# An antibody Fv against a DUF6894 domain

The binder covered an exposed helix of a DUF6894 domain-containing protein from Hyphomicrobiales, along with the neighbouring loops and strand edges. Every structure here was predicted, and every binding outcome was computed from those structures, not measured.

Target: MPRYFLHIRDRDGFTEDAEGAEFEGLAQAVAAAIVGARDILAEQIEEGRPLDGDRIEICDEGGALVETVRFADIVEIKPSFRRY

Starting Fv: VH: QVQLLESGGKLVKPGGSLRLSCAASGFTFDDHSMIWIRQAPGKGLEWISYISSDDDKSIYADSLMGRFTISRDNAKNSLYLQMNSLRTEDTAVYYCARDYYSSYGGRLVVFGFDHWGQGTLVTVSS VL: DIVMTQSPLSLPVTPGEPASISCRSSQSNRKKRHYTLLEWYLQKPGQSPQLLIYLVLDRHSGVPDRFSGSGSGTDFTLKISRVEAEDAGVYYCMQLFDMKYTFGGGTKVEIK

This is the structural model for those sequences.
Amino acid sequence: MPRYFLHIRDRDGFTEDAEGAEFEGLAQAVAAAIVGARDILAEQIEEGRPLDGDRIEICDEGGALVETVRFADIVEIKPSFRRY
Amino acid sequence: QVQLLESGGKLVKPGGSLRLSCAASGFTFDDHSMIWIRQAPGKGLEWISYISSDDDKSIYADSLMGRFTISRDNAKNSLYLQMNSLRTEDTAVYYCARDYYSSYGGRLVVFGFDHWGQGTLVTVSS
Amino acid sequence: DIVMTQSPLSLPVTPGEPASISCRSSQSNRKKRHYTLLEWYLQKPGQSPQLLIYLVLDRHSGVPDRFSGSGSGTDFTLKISRVEAEDAGVYYCMQLFDMKYTFGGGTKVEIK
Repeated sequence: MPRYFLHIRDRDGFTEDAEGAEFEGLAQAVAAAIVGARDILAEQIEEGRPLDGDRIEICDEGGALVETVRFADIVEIKPSFRRY
Repeated sequence: QVQLLESGGKLVKPGGSLRLSCAASGFTFDDHSMIWIRQAPGKGLEWISYISSDDDKSIYADSLMGRFTISRDNAKNSLYLQMNSLRTEDTAVYYCARDYYSSYGGRLVVFGFDHWGQGTLVTVSS
Repeated sequence: DIVMTQSPLSLPVTPGEPASISCRSSQSNRKKRHYTLLEWYLQKPGQSPQLLIYLVLDRHSGVPDRFSGSGSGTDFTLKISRVEAEDAGVYYCMQLFDMKYTFGGGTKVEIK
């Protein structure tokens, strides 16, 4: 089972996800990162911070960056009618 | 029209075996992970098993203790559940469901169990 | 094992009034960025379950905007701003975390 690590990168630095979690695949890890980014974004808006390149970086067990979820993109992400 | 139709539910004695089928139509079956969920009479929903779209990964609820096997045949648009060593507590309606994948912000994301079959009743009784 | 606890177990509601259903996970997210997927399902009498909410708060296609999801970590809520007769049934939350799909015990919404 693949394990992914959802690290947080912002202007204050890097917050490591040391434990990670097992996912069926990357689509599930990205879904989790979207939820997490929404939570962090809500805190940042309350603090008056701009959306300034902050992101969640999804890494695999080898430490390779396999996907990025940018907070700025979360405000534009909507469910849409598209086929995969 | 997405459709899922379970079949194979019947009365079986404890210790017996039974194979359930789920026929899929109206979508590209091999693009989606598939799920079995059951519901004992008068009770809530219980997840049973998951199988990935490419038949590469299968996971099971811990409570099954290796008694059930999920499989799929993408050429036949069919999902299966092989149930062995059946117990009275396995009495339930068994549903198949698809785990929907689509694009969200330019990335492939999972959207939940968006279509369910009507269910097939398995009764395990002496 | 993870347990998803819903409250209340039964919720009689007058049409037009709000309803609120709580779902709590026994899987504690002590590490602030431990991300959990949560969904809500409705099973109307005599029917198969149907998806209402995915990704904690996003409505599935065709779900009226009187339904809203919220929450994070281990505490989640489904709200119905004005209950209608067609909303009767049993509501389930479901958590996906660490390869485990766990349904809550259900909340039966009855229209009076």

Numbering runs sequentially along each chain. H: and L: mark the antibody's heavy and light chains; unprefixed residues belong to the target. Each trial was compared with the reference, the best design up to that point.

## The light chain over the helix

Trial 1. Given L:L37E, the variant was expected to fall far short of the starting design in binding. L:Leu37, in CDR-L1, had rested on Ala31 and Ala32, and the variant could not be placed reliably. These alanines offer a carboxylate no partner, so burying one there was probably costly.

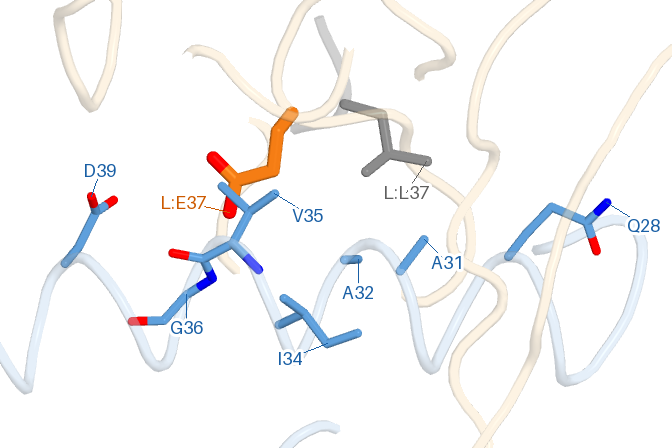
L:L37E overlaid near Ala31 and Ala32, with old side chains gray, new ones orange and target residues blue. Each close-up shows one of several predicted models, with close polar atoms joined by dashes; the text goes by what most predictions agree on, which may be fewer bonds.

Trial 2. The binder was changed by L:Y35D+L:V56Y, and a large predicted impairment followed. L:Tyr35 had lain against Leu6 and Gly36, and L:Val56 against Val35. No dependable pose emerged. Charge on a nonpolar patch, or extra bulk against the helix, could have been responsible.

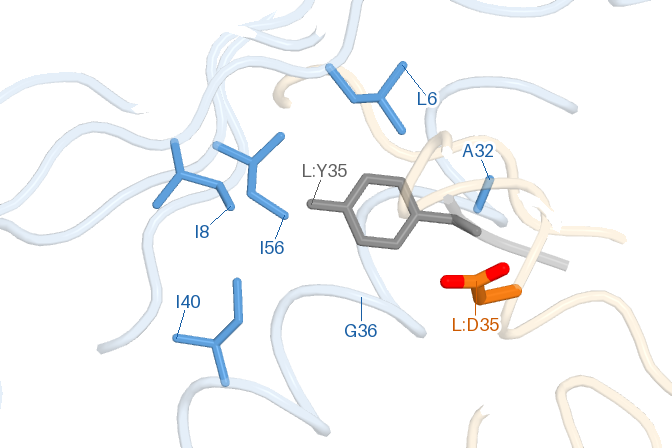
L:Y35D overlaid near Leu6, Ile8 and Gly36.

Trial 3. According to the prediction, H:S102W+H:R107V+L:Y35N+L:L57E bound far worse than the reference, with an uncertain pose. H:Ser102 had lacked steady contacts, but the other replacements removed H:Arg107's salt bridge to Glu67, L:Tyr35's ring and L:Leu57's nonpolar contact with Arg38. Their effects could not be separated.

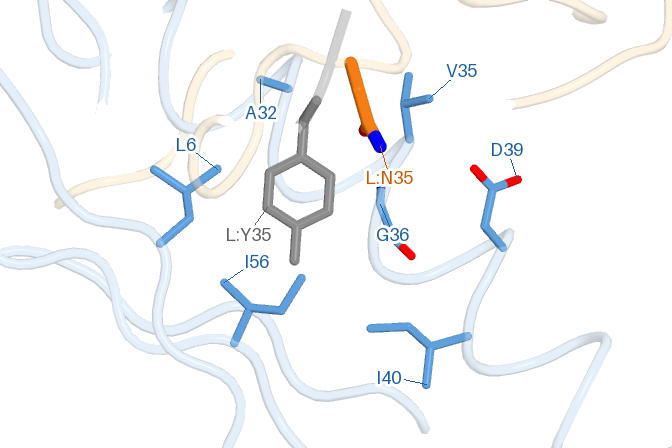
L:Y35N overlaid near Leu6, Ala32 and Gly36.

Trial 4. H:Y104K+L:L37K+L:L55I+L:F97D was a much weaker predicted binder, again without a trustworthy pose. H:Tyr104 had hydrogen-bonded to Arg38 and touched Ile34, L:Leu55 had covered Ala31 and Val35, and L:Phe97 had made no steady contact. The new lysines may have brought positive charge too close to Arg38 and the helix alanines.

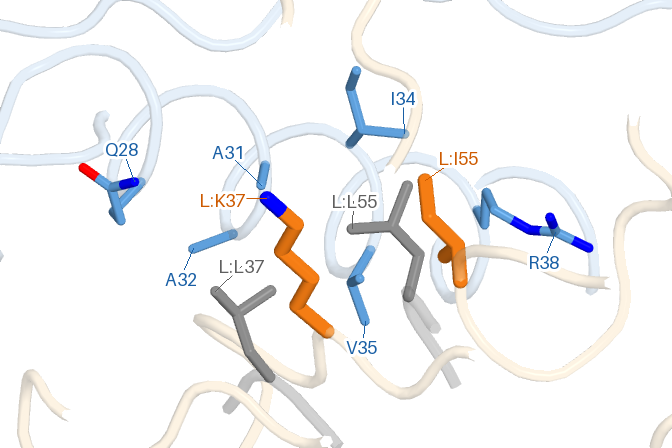
L:L55I and L:L37K beside Ala31, Ala32, Val35 and Arg38.

## Arg38, the strand edge and the helix flanks

Trial 5. Per the model, binding moved upward after H:Y100D+L:L57I, and this variant became the reference. Neither residue at H:100 held a steady target contact, and L:Ile57 leaned on Arg38 as leucine had. Elsewhere, a salt bridge formed between L:Asp98 and Arg3, while one between L:Arg33 and Glu43 disappeared. The contacts did not clearly explain the gain.

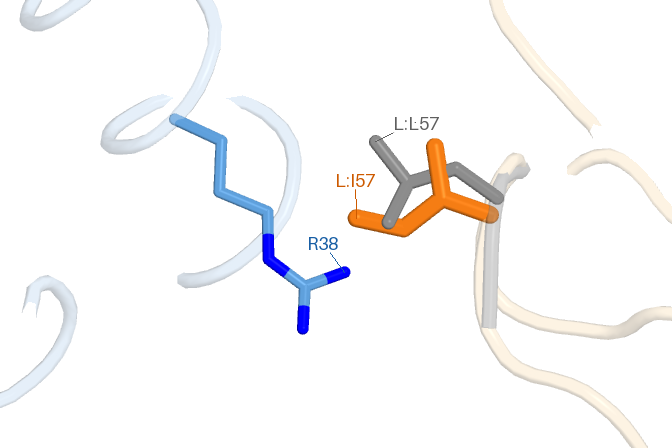
L:L57I beside Arg38.

Trial 6. With H:L108I+L:Y35K, binding was expected to fall well below the reference, and no reliable pose was found. H:Leu108 had only grazed the helix, whereas L:Tyr35 had nestled among Leu6, Ala32, Gly36 and Ile56. Lysine in that nonpolar site was the likelier problem.

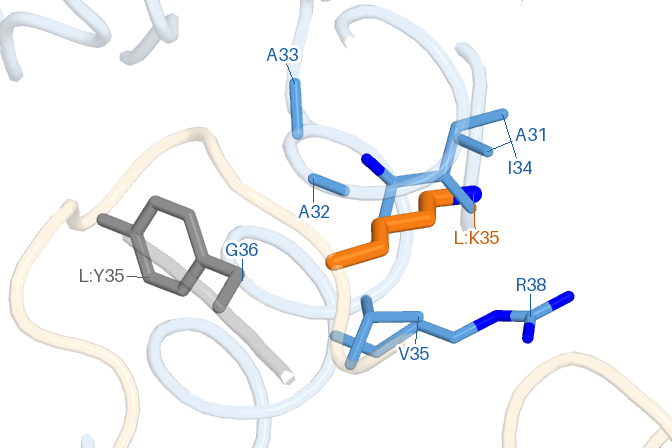
L:Y35K overlaid near Ala32, Val35 and Gly36.

Trial 7. H:R107Y brought a large predicted enhancement and was carried forward. In the reference, this CDR-H3 arginine no longer had a steady partner. With tyrosine the pose shifted, and the residue lay against Val30, Glu67, Thr68, Val69 and Asp73. It also hydrogen-bonded to Asp73 and the backbone of Thr68 and Arg70. A rigid ring with a polar tip apparently suited this mix of nonpolar side chains and exposed backbone.

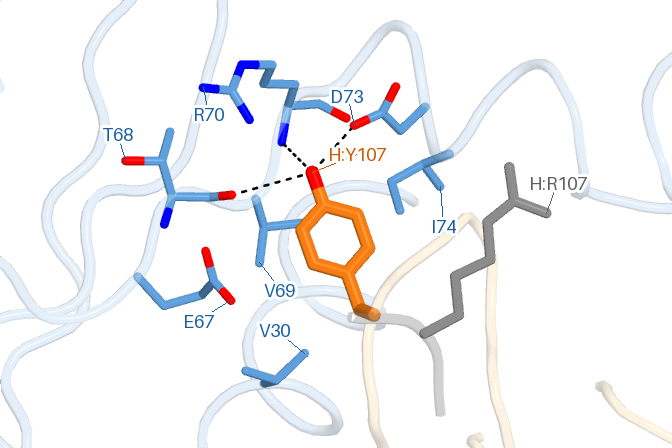
H:R107Y among Val30, Thr68, Val69, Arg70 and Asp73.

Trial 8. The H:G105S+H:L108F+L:Y35F+L:L37N variant was predicted to bind far worse than the reference. H:Ser105 gained a hydrogen bond to the Asp73 backbone, and H:Phe108 settled on Ala27. L:Phe35 made broader nonpolar contact but lost tyrosine's hydrogen bond to the Leu6 backbone, while L:Asn37 left Ala31 and Ala32. Uncovering those alanines plausibly contributed, although no replacement was isolated.

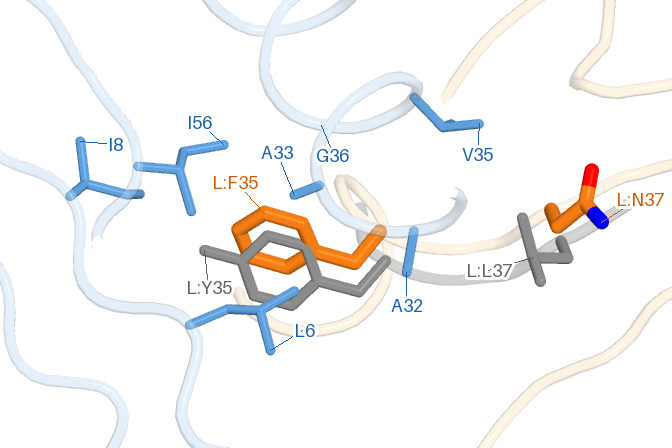
L:Y35F and L:L37N near Leu6, Ile8, Ala32 and Val35.

Trial 9. The reversion L:I57L was modelled as about equally effective in binding, so isoleucine stayed. Both side chains rested against Arg38. This hinted that the gain in trial 5 owed more to H:Y100D, though the pose had since changed.

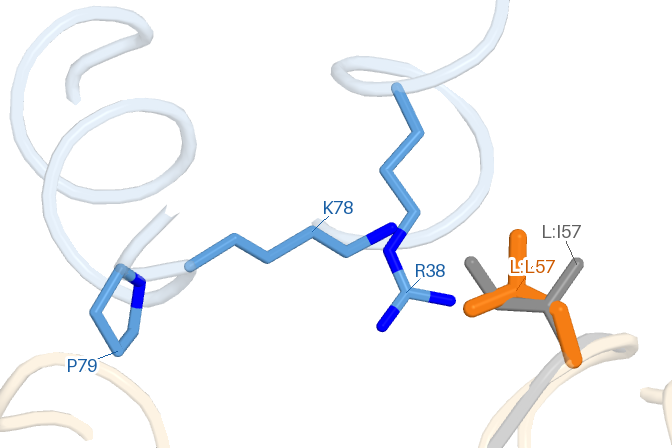
L:I57L near Arg38, Lys78 and Pro79.

## The Leu6 patch, the Glu22 loop and CDR-H3

Trial 10. After H:Y104L+H:V110A+L:H34F+L:D98N, predicted binding rose, and all four replacements entered the reference. L:Phe34 traded histidine's hydrogen bonds with Gly36 and Asp39 for nonpolar contact with Leu6, Ile8, Gly36 and Ile40. L:Asn98 kept the hydrogen bond to the Glu22 backbone without setting one acid beside another. H:Ala110 retained its backbone bond to Ala27 and also met Gln28, while H:Leu104 kept Ile34 but lost Ile77 and Arg38. Better nonpolar burial and less repulsion may both have helped.

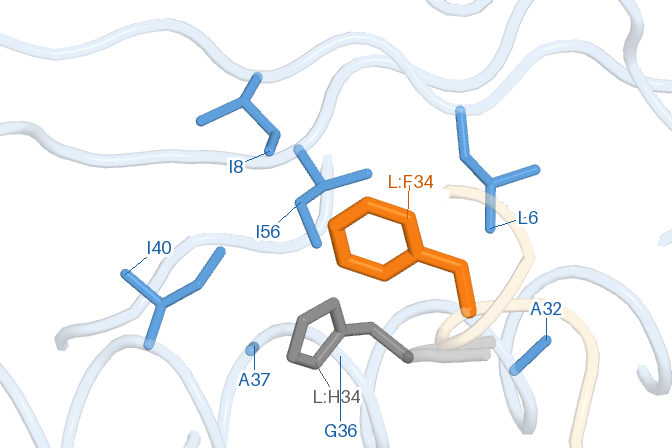
L:H34F beside Leu6, Ile8, Gly36 and Ile40.

Trial 11. Given H:L108I+L:F34W+L:T36I+L:L37I, the variant was expected to trail the reference in binding. L:Trp34 kept Ile8 and Gly36 but lost Leu6 and Ile40, and H:Ile108 merely brushed Ala27. The isoleucines at L:36 and L:37 left those contacts unchanged. Tryptophan may have been too large to sit as phenylalanine did.

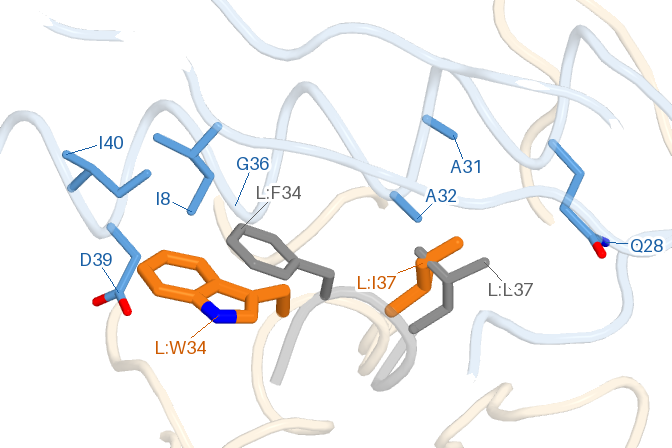
L:F34W and L:L37I near Ile8, Ala31, Ala32 and Gly36.

Trial 12. The binder received H:Y107G+H:V109L+H:A110T+L:I57S, and the computed result was a severe impairment. Glycine gave up tyrosine's whole network along the strand edge. H:Leu109 loosened from Val30 and Ala31, H:Thr110 lost the backbone bond to Ala27, and L:Ser57 scarcely reached Arg38. New helix contacts from H:Phe111 evidently did not compensate.

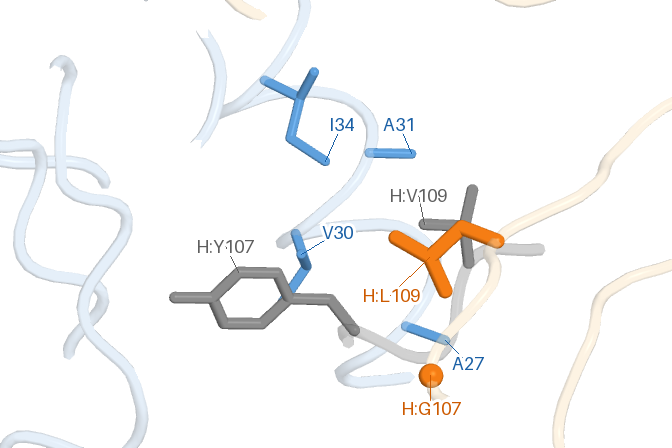
H:Y107G and H:V109L near Ala27, Val30, Ala31 and Ile34, with the earlier binder overlaid on the new pose.

Trial 13. According to the prediction, H:Y50F+L:L96Y bound worse than the reference. H:Phe50, in CDR-H2, still touched Met1 and Glu24 but lacked the hydroxyl that had bonded to Glu24. L:Tyr96 kept Gln28 and added Phe23 and a hydrogen bond to the Glu22 backbone, while H:Leu108 slipped off Ala27. The lost hydroxyl was one plausible cause.

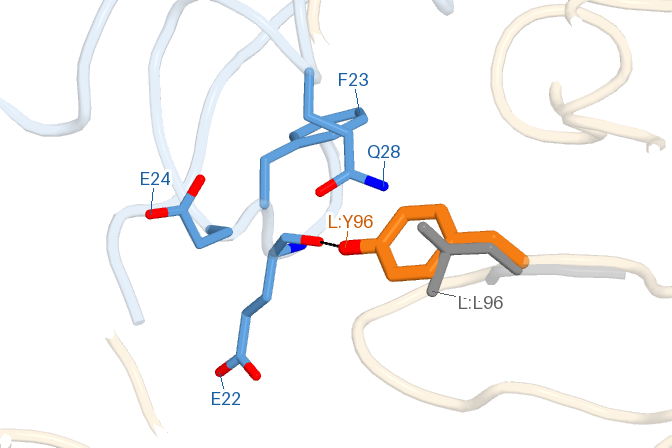
L:L96Y beside Glu22, Phe23, Glu24 and Gln28.

Trial 14. H:I59L+H:L104P+H:G105H+L:D58L was a far weaker predicted binder, with no convincing pose. H:Ile59 had touched Met1, H:Leu104 had touched Ile34, and H:Gly105 had skimmed Asp73. Leucine at L:58 could not keep aspartate's salt bridge to Arg38, and introducing proline while removing glycine may have distorted CDR-H3.

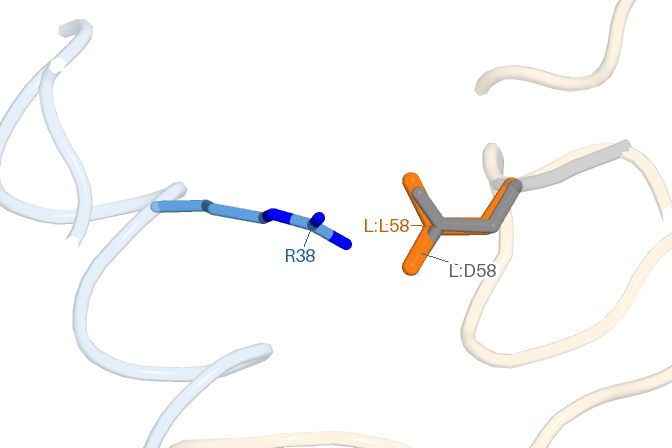
L:D58L overlaid near Arg38.

Trial 15. Per the model, L:Y35H+L:L96M moved binding neither clearly up nor down, and the reference stood. L:Tyr35 by now hydrogen-bonded to Asp17. Histidine preserved that bond and the contacts with Gly20 and Ala21, but lost Leu6 and Phe23. L:Met96 reached Phe23 as well as Gln28, perhaps offsetting the loss.

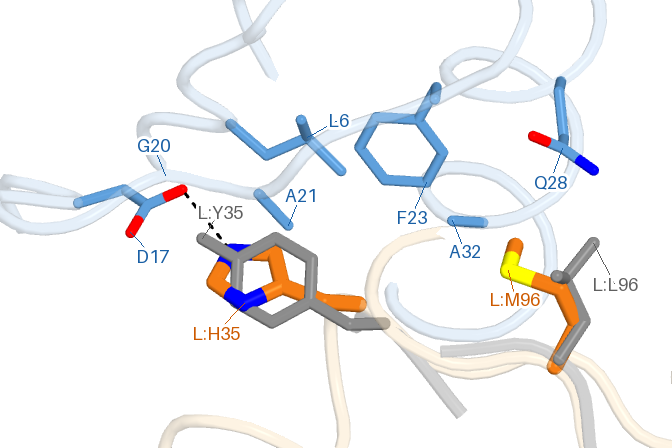
L:Y35H and L:L96M near Asp17, Gly20, Ala21, Phe23 and Gln28.

Trial 16. With the reversions H:Y107R+H:A110V+L:I57L+L:N98D, binding was expected to fall far short of the reference. H:Arg107 formed salt bridges with Glu67 and Asp73 but lost Ile74 and the backbone bond to Arg70. H:Val110 lost the backbone bond to Ala27, and L:Asp98 paired with Arg3 but again sat beside acidic Glu22. L:Leu57 still met Arg38. Judging from trial 7, losing the tyrosine probably mattered considerably.

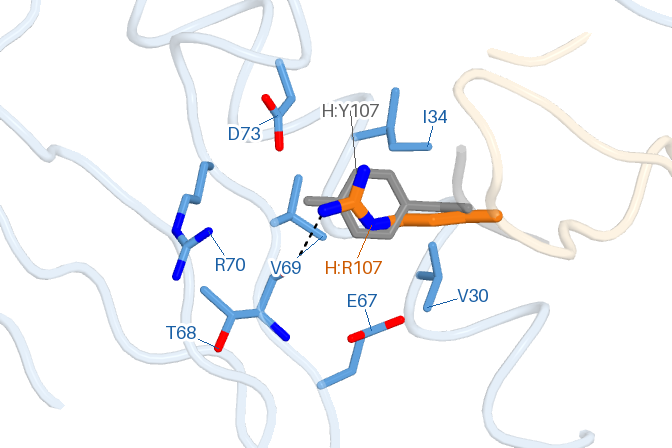
H:Y107R among Val30, Glu67, Thr68, Val69 and Asp73.

## The whole interface

The best design was that of trial 10, carrying H:Y100D+H:Y104L+H:R107Y+H:V110A+L:H34F+L:L57I+L:D98N. Its interface was modelled with confidence, and it was predicted to bind far better than the start.

Final Fv: VH: QVQLLESGGKLVKPGGSLRLSCAASGFTFDDHSMIWIRQAPGKGLEWISYISSDDDKSIYADSLMGRFTISRDNAKNSLYLQMNSLRTEDTAVYYCARDDYSSLGGYLVAFGFDHWGQGTLVTVSS VL: DIVMTQSPLSLPVTPGEPASISCRSSQSNRKKRFYTLLEWYLQKPGQSPQLLIYLVIDRHSGVPDRFSGSGSGTDFTLKISRVEAEDAGVYYCMQLFNMKYTFGGGTKVEIK

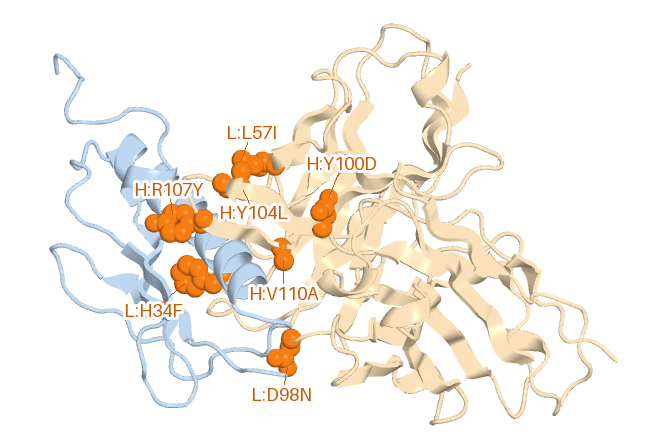
The final complex, with the target pale blue, the binder pale orange and side chains that differ from the start as orange spheres.

The predictions favored nonpolar cover for the helix face at Ala27, Ala31, Ala32 and Val35, supplied by aliphatic residues at H:109, H:110, L:37, L:55 and L:56. The clearest preference, shown by a single replacement, was tyrosine at H:107, spanning Val30 and the strand edge.

Combined replacements gave more tentative support to phenylalanine at L:34 against Leu6, Ile8 and Ile40, and to a hydrogen-bonding ring at L:35. They also favored neutral asparagine at L:98 beside Glu22, tyrosine at H:50 for Glu24, and aspartate at L:58 for Arg38. Leucine and isoleucine served about equally at L:57.

The predictions argued against charged or small polar side chains at L:35 and L:37, which appeared only in much weaker variants, and against giving up the ring at H:107, even for new salt bridges.